The target is a DUF1257 domain-containing protein from Chitinophaga, or possibly one domain of it, and the binder is an antibody Fv.

Target sequence: MSVRFDIRPLITLGETQWNESVQKKEAFSIQTNMKSEGLIRNTLTKLYKAKINGKGNVFETVIYGCQLVFQMNGSGFYEVQYFYDVESGDVRALVDDIQAEYKGMVQDYVYNTIKAKAEEKGLVLEQEAVQKNQSIVLTFNLNG

Starting design: VH: EVQLVESGGGLVQPGGSLRLSCAASGFDEHPRASHWVRQAPGKGLEWVAAIFTIFGRSYYADSVKGRFTISADTSKNTAYLQMNSLRAEDTAVYYCSRKDFEENSPVWGQGTLVTVSS VL: DIQMTQSPSSLSASVGDRVTITCRASQDIFDFLAWYQQKPGKAPKLLIYSTDDLASGVPSRFSGSRSGTDFTLTISSLQPEDFATYYCQQTLEFPYTFGQGTKVEIK

Backbone model:
């Protein structure tokens, strides 16, 4: 299956003109489970100090010379698109790293949200444990 | 100017071990992917391994999987290839490579020779 | 693993000749194919990436093309500095396999 894109360069502020008579190489798209633009931006900044152009449903960056375009799909997840001017295996590895860090950030966000809400309700953290599968178990005391 | 310098090659007996280094200079201190490619004397090129430094995620050719371990020390801007259980067919010049992002051209080291012989 | 079958293994040519080297992938690799040039005692040099895009500083006499899983490197007018060994490499997935190489020799 082939996918064609007209994707603006990351650092270009001028218009990219699309001409129907100009054939572009097919691009590839990697599906992800990432939904939060904010957490994706935090991930890219933390891992790569990335400069990100655009916002909302479409934004882009360049990492290790790979132009990556994050685009919201119809199911509410971002997909990552890239051009043939990079090695496909390298892009897959980068996206794997991005998704792994993103999942950690989701866990941290939920962890901090739960602790903040428990504090608001007067609950006292009794125990915190990290499981072998890297999940976090929090136990609260209701009489605190 | 960016440069890659391999070192650590030499003569080793079958079953032995050797650690290769790939020192980068002139690159930014940012995490970078590194690749190893080898070439047996008089033979073609063979991709060996790659590392992506943020999580230490690594990838290997089947011919070396389980015997070679690629690693990196980002504070020294250096990648390593630990080669264990060496065999005669591992005899080759080993090159390291990183992509030059501005020119979309990889930067290669000069190569280091590994000879596995009794 | 994706096999890359390169032909011919060697060829002899004169300065000014048109030279064609082919590489066949064992499966569809789309346009994820690179061509490298290597001279004796030197590291490989990227000539073409993504099937037909010239790397920076590569002369326009080098070109690449594709028909299905068959890829072609063409040197339109061979120059003295082009006597070297040429390799194709697929970059769709690890391991990034190379073809066996083609040695271009002076006739």
């Amino acid at each position: 299956m082939s996918v064609r894109f007209d994707i603006r360069p990351l650092i270009t502020l001028g218009e990219t003109q699309w001409n129907e008579s100009v054939q572009k190489k097919e691009a590839f798209s990697i599906q992800t489970n990432m939904k939060s633009e904010g957490l994706i931006r935090n991930t890219l900044t933390k891992l790569y100090k990335a400069k990100i152009n655009g916002k909302g449903n479409v934004f882009e960056t360049v990492i290790y010379g790979c132009q990556l375009v994050f685009q919201m799909n119809g199911s509410g997840f971002y997909e990552v698109q890239y051009f043939y001017d990079v090695e496909s295996g390298d892009v897959r590895a980068l996206v794997d790293d991005i998704q792994a860090e993103y999942k950690g950030m989701v866990q941290d966000y939920v962890y901090n949200t739960i602790k903040a809400k428990a504090e608001e309700k007067g609950l006292v953290l009794e125990q915190e444990a990290v499981q072998k599968n890297q999940s976090i178990v929090l136990t609260f005391n209701l009489n605190g | 100017e960016v440069q890659l310098v391999e070192s650590g090659g030499g003569l080793v007996q079958p079953g032995g071990s050797l650690r290769l280094s790939c020192a980068a200079s002139g690159f930014d201190e940012h995490p970078r992917a590194s690749h190893w490619v080898r070439q047996a004397p008089g033979k073609g090129l063979e991709w060996v391994a790659a590392i992506f430094t943020i999580f230490g995620r690594s990838y290997y050719a089947d011919s070396v999987k389980g015997r070679f371990t690629i690693s990196a020390d980002t504070s020294k801007n250096t990648a390593y290839l630990q080669m264990n259980s060496l065999r005669a067919e591992d005899t080759a010049v080993y090159y390291c490579s990183r992509k030059d992002f501005e020119e979309n051209s990889p930067v290669w080291g000069q190569g280091t020779l590994v000879t596995v012989s009794s | 693993d994706i096999q890359m079958t390169q032909s011919p293994s060697s060829l002899s040519a004169s300065v000014g000749d048109r030279v064609t080297i082919t590489c066949r992938a064992s499966q569809d690799i789309f346009d994820f194919l690179a061509w490298y040039q290597q001279k004796p005692g030197k590291a490989p040099k990227l000539l073409i990436y993504s099937t037909d895009d010239l790397a920076s500083g590569v002369p326009s006499r080098f070109s690449g093309s594709r028909s299905g899983t068959d890829f072609t490197l063409t040197i339109s007018s061979l120059q003295p500095e082009d006597f070297a060994t040429y390799y194709c490499q697929q970059t769709l997935e690890f391991p990034y396999t190379f073809g066996q190489g083609t040695k271009v020799e002076i006739k």

The site centers on target residues Y82 to E101, which run from a strand through a loop into a helix and include many acidic side chains. Target F28, L47, Y48 and Y64 flank this stretch. Binder residues are marked heavy or light and numbered sequentially along each chain, and the best design so far is the incumbent. Every structure and outcome here is a computed prediction, with no laboratory measurement behind it.

## Round 1

Q: What happens with heavy R32W + heavy R57L + light Y96F?

A: Predicted affinity falls, and the starting design stays. The variant cannot be placed reliably, so only the old contacts guide us. Heavy R32 in CDR-H1 grazes target Y64, heavy R57 in CDR-H2 forms a salt bridge with target D97, and light Y96 in CDR-L3 hydrogen-bonds to target G89 and D90. Removing a charge and a hydroxyl probably hurts on this acidic surface, though no single mutation can be blamed.

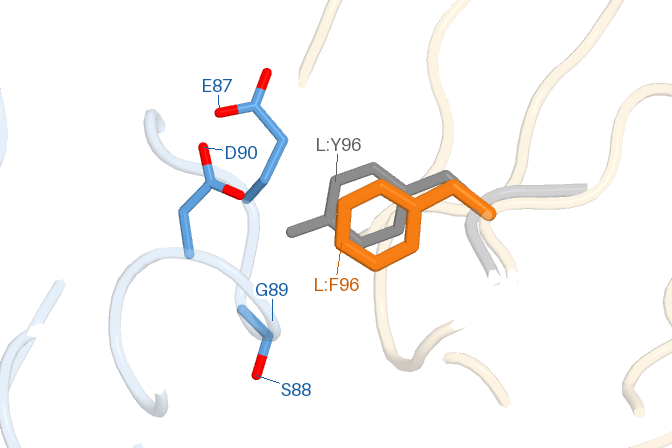
Light Y96F overlaid on the earlier pose near target E87 to D90, with the old side chain gray, the new one orange and the target blue. Throughout, dashed lines are the polar contacts of just the one model drawn; the description keeps to bonds found in a majority of the models.

## Round 2

Q: How does heavy F52H + light D31T + light F32M fare?

A: It comes out behind in the prediction, with an uncertain pose. In the incumbent, heavy F52 rests on target D90 and A93. In CDR-L1, light D31 meets target Y84, while light F32 nestles among target F28, Y82, Y84 and S88. Flexible methionine may fit that aromatic cluster poorly, but its effect is not isolated.

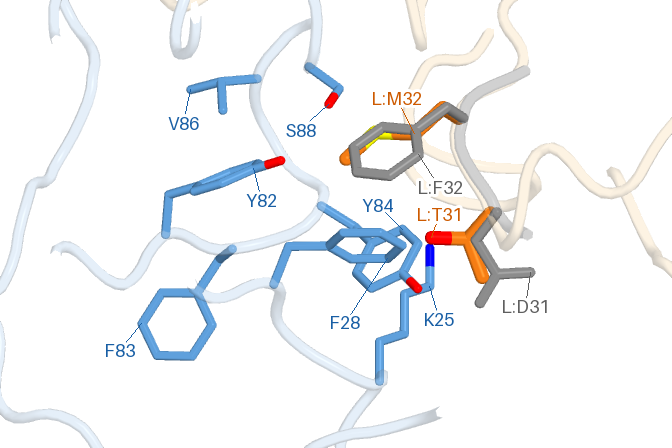
Light F32M + light D31T overlaid on the earlier pose near target F28, Y82 and Y84.

## Round 3

Q: What does light F94V do alone?

A: Predicted binding is weaker, and no dependable pose emerges. Light F94 in CDR-L3 lies against target G89. Glycine has no side chain, so a flat ring can cover its backbone, which short, branched valine may fail to reach.

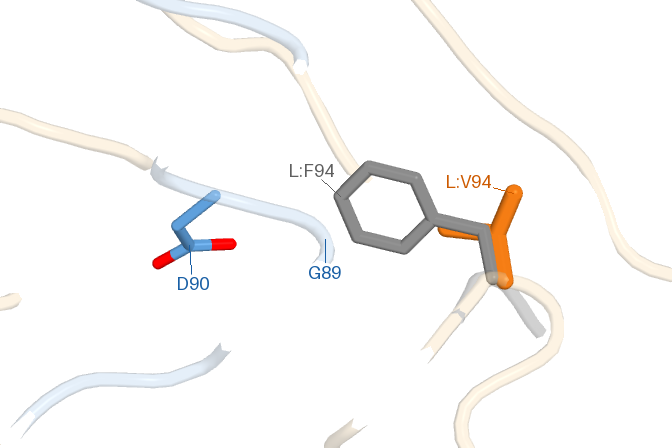
Light F94V overlaid on the earlier pose beside target G89 and D90.

## Round 4

Q: And heavy P31Y, in CDR-H1?

A: Predicted affinity rises, making this the incumbent. Proline and tyrosine both only brush target Y64, so the contacts do not explain the gain. Removing proline's backbone constraint might let the loop settle differently.

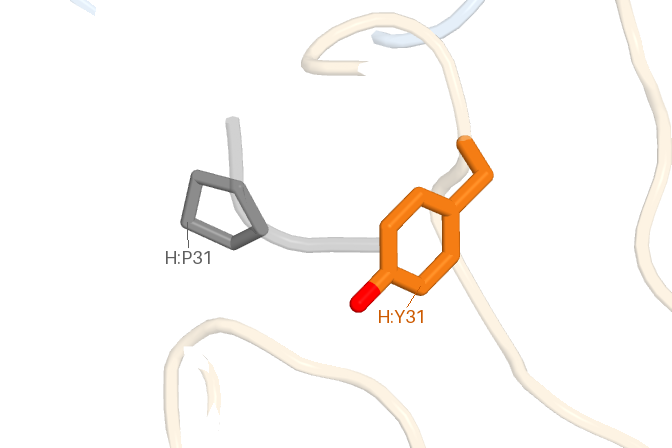
Heavy P31Y, with no target residue near enough to draw.

## Round 5

Q: With heavy Y31 in place, how does light F94V fare?

A: It is predicted to bind far more weakly than the incumbent. The ring over target G89 is gone, and the pose is again unresolved. Two backgrounds now suggest that this spot needs more than a small hydrophobic side chain.

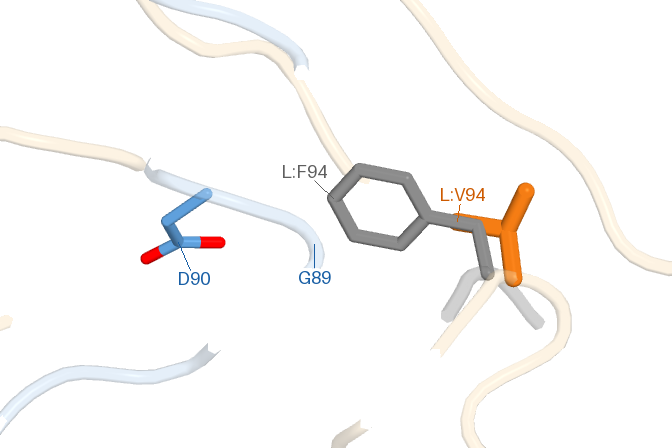
Light F94V overlaid on the earlier pose next to target G89 and D90.

## Round 6

Q: What follows from light F30N, in CDR-L1?

A: Predicted affinity falls sharply, and the mutation is dropped. Light F30 sits against target F28 and Y84, whereas the asparagine variant has no trustworthy placement. A small polar amide is probably a poor substitute for ring-to-ring packing.

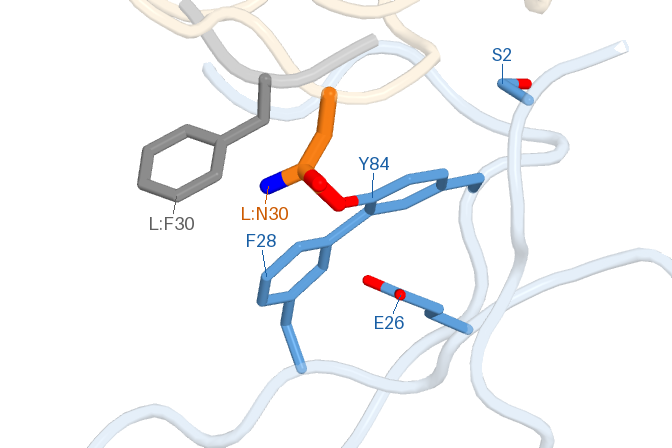
Light F30N near target F28 and Y84.

## Round 7

Q: What about heavy F55R + heavy F101P + light F94Y?

A: Predicted binding is stronger, and all three carry forward. In CDR-H2, heavy F55 touches target L47, D97 and E101; arginine instead lies along D97 and A100 and forms a salt bridge with E101. Light Y94 keeps the ring on target G89 and adds a hydrogen bond to D90. Heavy F101P, in CDR-H3, gives up contact with target Y64.

Elsewhere, heavy H35 gains a hydrogen bond to target D90, and heavy R57 loses its bridge to target D97. The new polar contacts suit an acidic helix, but the credit cannot be divided.

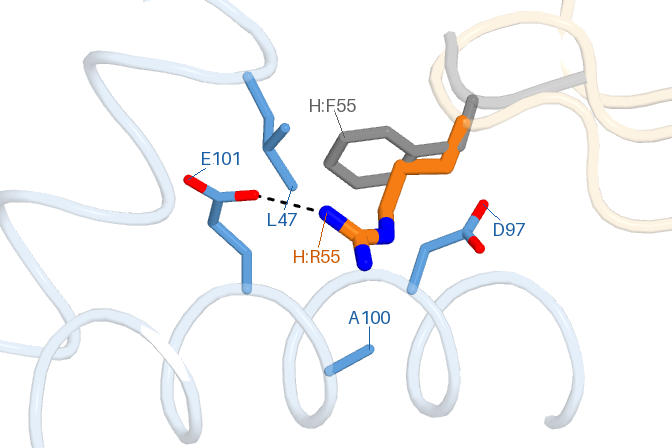
Heavy F55R among target L47, D97, A100 and E101.

## Round 8

Q: Does heavy E102N, in CDR-H3, change anything?

A: Predicted affinity is essentially unchanged, so the incumbent stays. Neither side chain holds a lasting contact with the target. Heavy R57 regains its bridge to target D97 while light Y49 leaves target D85, with no evident net effect.

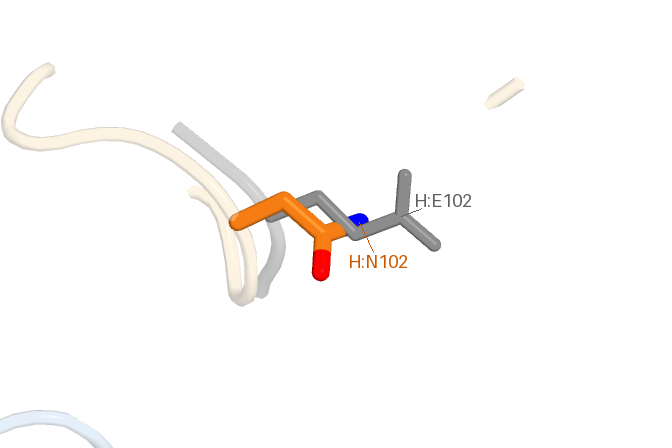
Heavy E102N, with no target residue within drawing range.

## Round 9

Q: Where does heavy K99R + light D53N + light Y94W land?

A: Behind the incumbent in the prediction. Heavy R99 in CDR-H3 forms a salt bridge with target E87, which the lysine only skims. Light W94 retains the contact with target G89 and a hydrogen bond to D90, and extends to A93, while heavy Y59 loses that alanine. Light N53 in CDR-L2 forfeits the salt bridge to target K25. The losses may outweigh the gains, but the mutations are not tested apart.

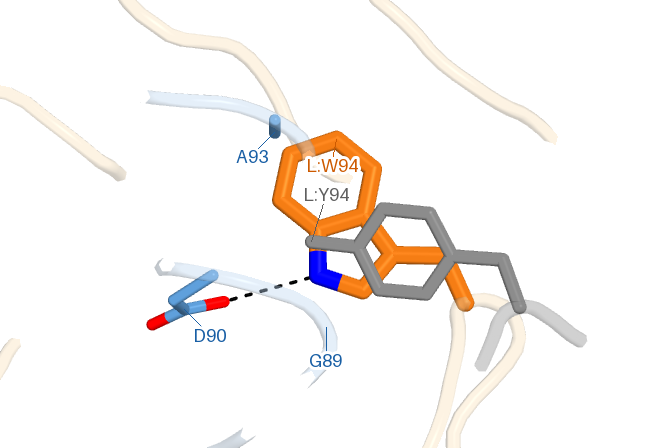
Light Y94W beside target G89, D90 and A93.

## Round 10

Q: What is the effect of heavy F52L, in CDR-H2?

A: The prediction comes out about level, and phenylalanine is retained. Its ring covers target D90, A93 and L94, whereas leucine only grazes the first two. Heavy I54 picks up target Y64 and L94, and heavy R57 picks up A93, although some other contacts lapse. Neighbors seem able to compensate for the smaller side chain.

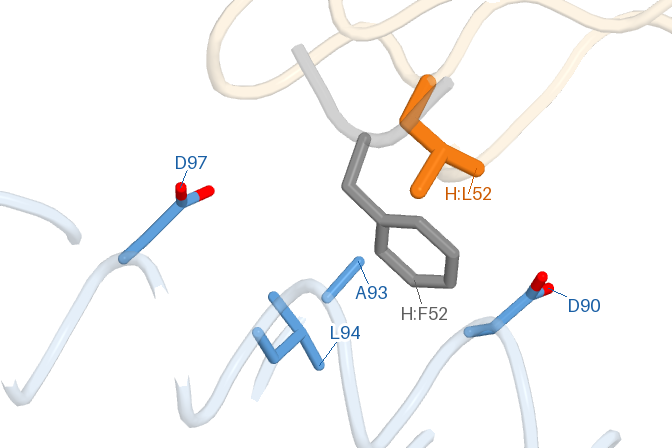
Heavy F52L facing target D90, A93, L94 and D97.

## Round 11

Q: How about light F30P + light Y94F + light Y96D?

A: The variant is predicted to bind more weakly and is set aside. Light P30 loses the packing on target E20 and F28. Light F94 still covers target G89 but has no hydroxyl for D90. Light D96 abandons the tyrosine's hydrogen bonds to target G89 and D90 and puts a negative charge near E87. Any of these could contribute.

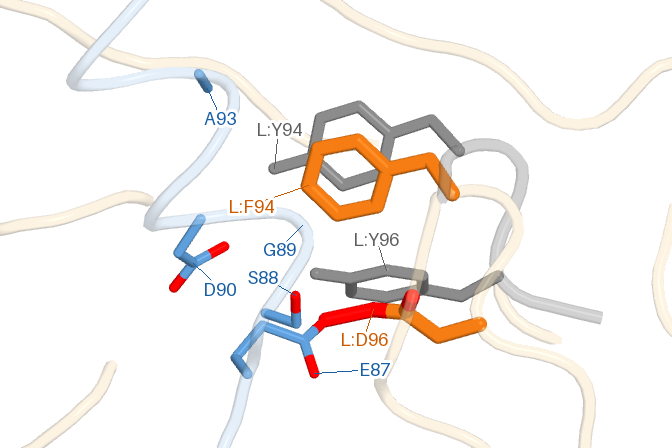
Light Y96D + light Y94F near target E87, G89 and D90.

## Round 12

Q: What comes of heavy R32L + heavy A33K + light F32Q?

A: Predicted binding is much weaker, so none is kept. Heavy L32 loses the arginine's contacts with target Y64 and D90. Light Q32 still meets target F28 and Y84 and hydrogen-bonds to S88, but loses Y82. Heavy K33 forms salt bridges with target E87 and D90, which alanine cannot do, while heavy H35 loses its bond to D90. New charge pairs evidently do not guarantee a better design.

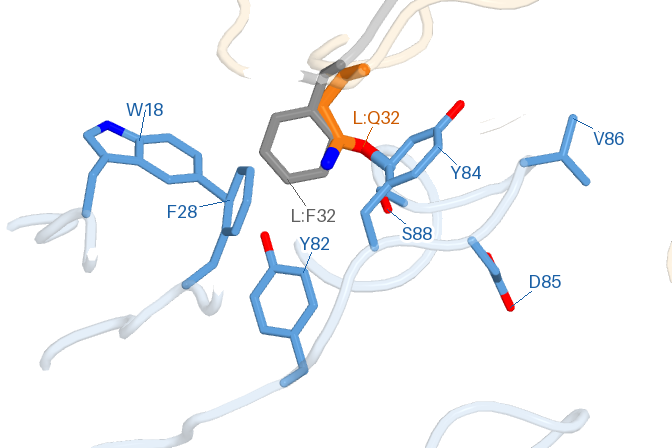
Light F32Q among target F28, Y82, Y84 and S88.

## Round 13

Q: What does light S50Y, in CDR-L2, bring?

A: Predicted affinity falls, and serine stays. Light S50 hydrogen-bonds to target K25 through its own backbone, and also to the backbone of target Y84. Tyrosine leans on both residues but makes neither bond, and light F32 loses contact with target Y84. The bulk probably crowds a close polar fit, which a new bridge from light E93 to target R92 does not offset.

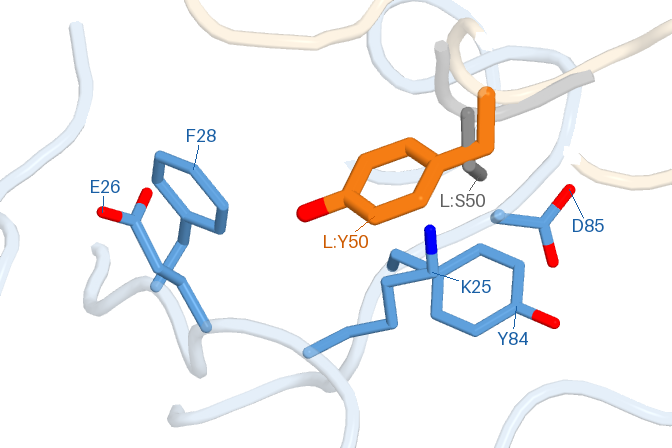
Light S50Y near target K25, Y84 and D85.

## Round 14

Q: What happens with light L92D, in CDR-L3?

A: It comes out ahead in the prediction and becomes the incumbent. The backbone hydrogen bond to target G89 persists, while the one to S88 goes. Heavy R32 gains a bond to the backbone of target Y64, heavy R57 reaches target A93 and bridges to D97, and heavy H35 releases target D90.

The aspartate side chain has no clear partner, so any benefit may be indirect. The heavy R57 bridge is an insufficient explanation, since it also returns in variants that fall behind.

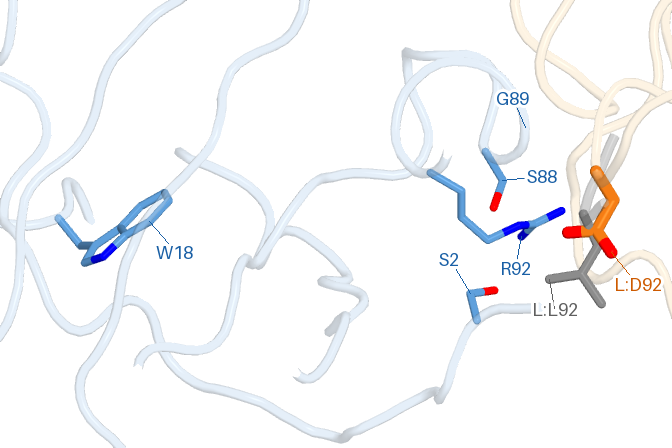
Light L92D near target S88, G89 and R92.

## What the target wants

The best design carries heavy P31Y + heavy F55R + heavy F101P + light L92D + light F94Y. It is predicted to bind far more tightly than the start, with a confidently modelled interface.

Final design: VH: EVQLVESGGGLVQPGGSLRLSCAASGFDEHYRASHWVRQAPGKGLEWVAAIFTIRGRSYYADSVKGRFTISADTSKNTAYLQMNSLRAEDTAVYYCSRKDPEENSPVWGQGTLVTVSS VL: DIQMTQSPSSLSASVGDRVTITCRASQDIFDFLAWYQQKPGKAPKLLIYSTDDLASGVPSRFSGSRSGTDFTLTISSLQPEDFATYYCQQTDEYPYTFGQGTKVEIK

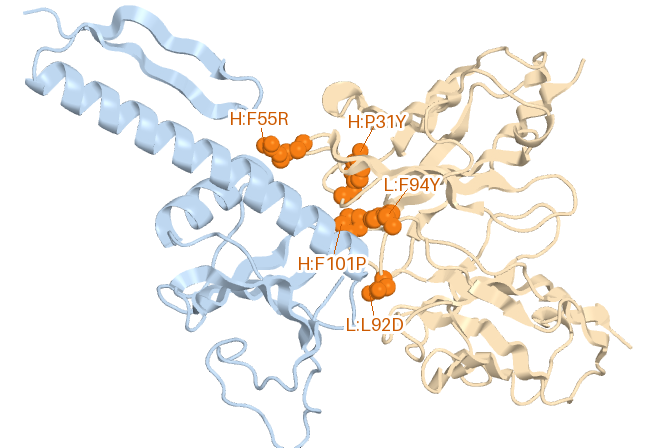
The whole final complex, with the target pale blue, the binder pale orange and side chains that differ from the start as orange spheres.

The predictions favor aromatic rings at light 30 and 32 against the target's aromatic patch around F28, and a small serine at light 50 beside target Y84. Tyrosines at light 94 and 96 cover target G89 and hydrogen-bond to D90, while light T91 and D92 pair with that loop's backbone.

On the heavy chain, the favored design sets R32 and K99 against target E87, with R32 also reaching D90, and places R55 and R57 against target E101 and D97. Hydrophobic side chains at heavy 52 and 54 supply packing, with leucine tolerated at 52. Heavy Y31 and light D92 are favored for less clear reasons.

The predictions argue against valine at light 94, asparagine at light 30 and bulk at light 50. More tentatively, they discourage a negative charge at light 96 and trading established contacts for extra salt bridges.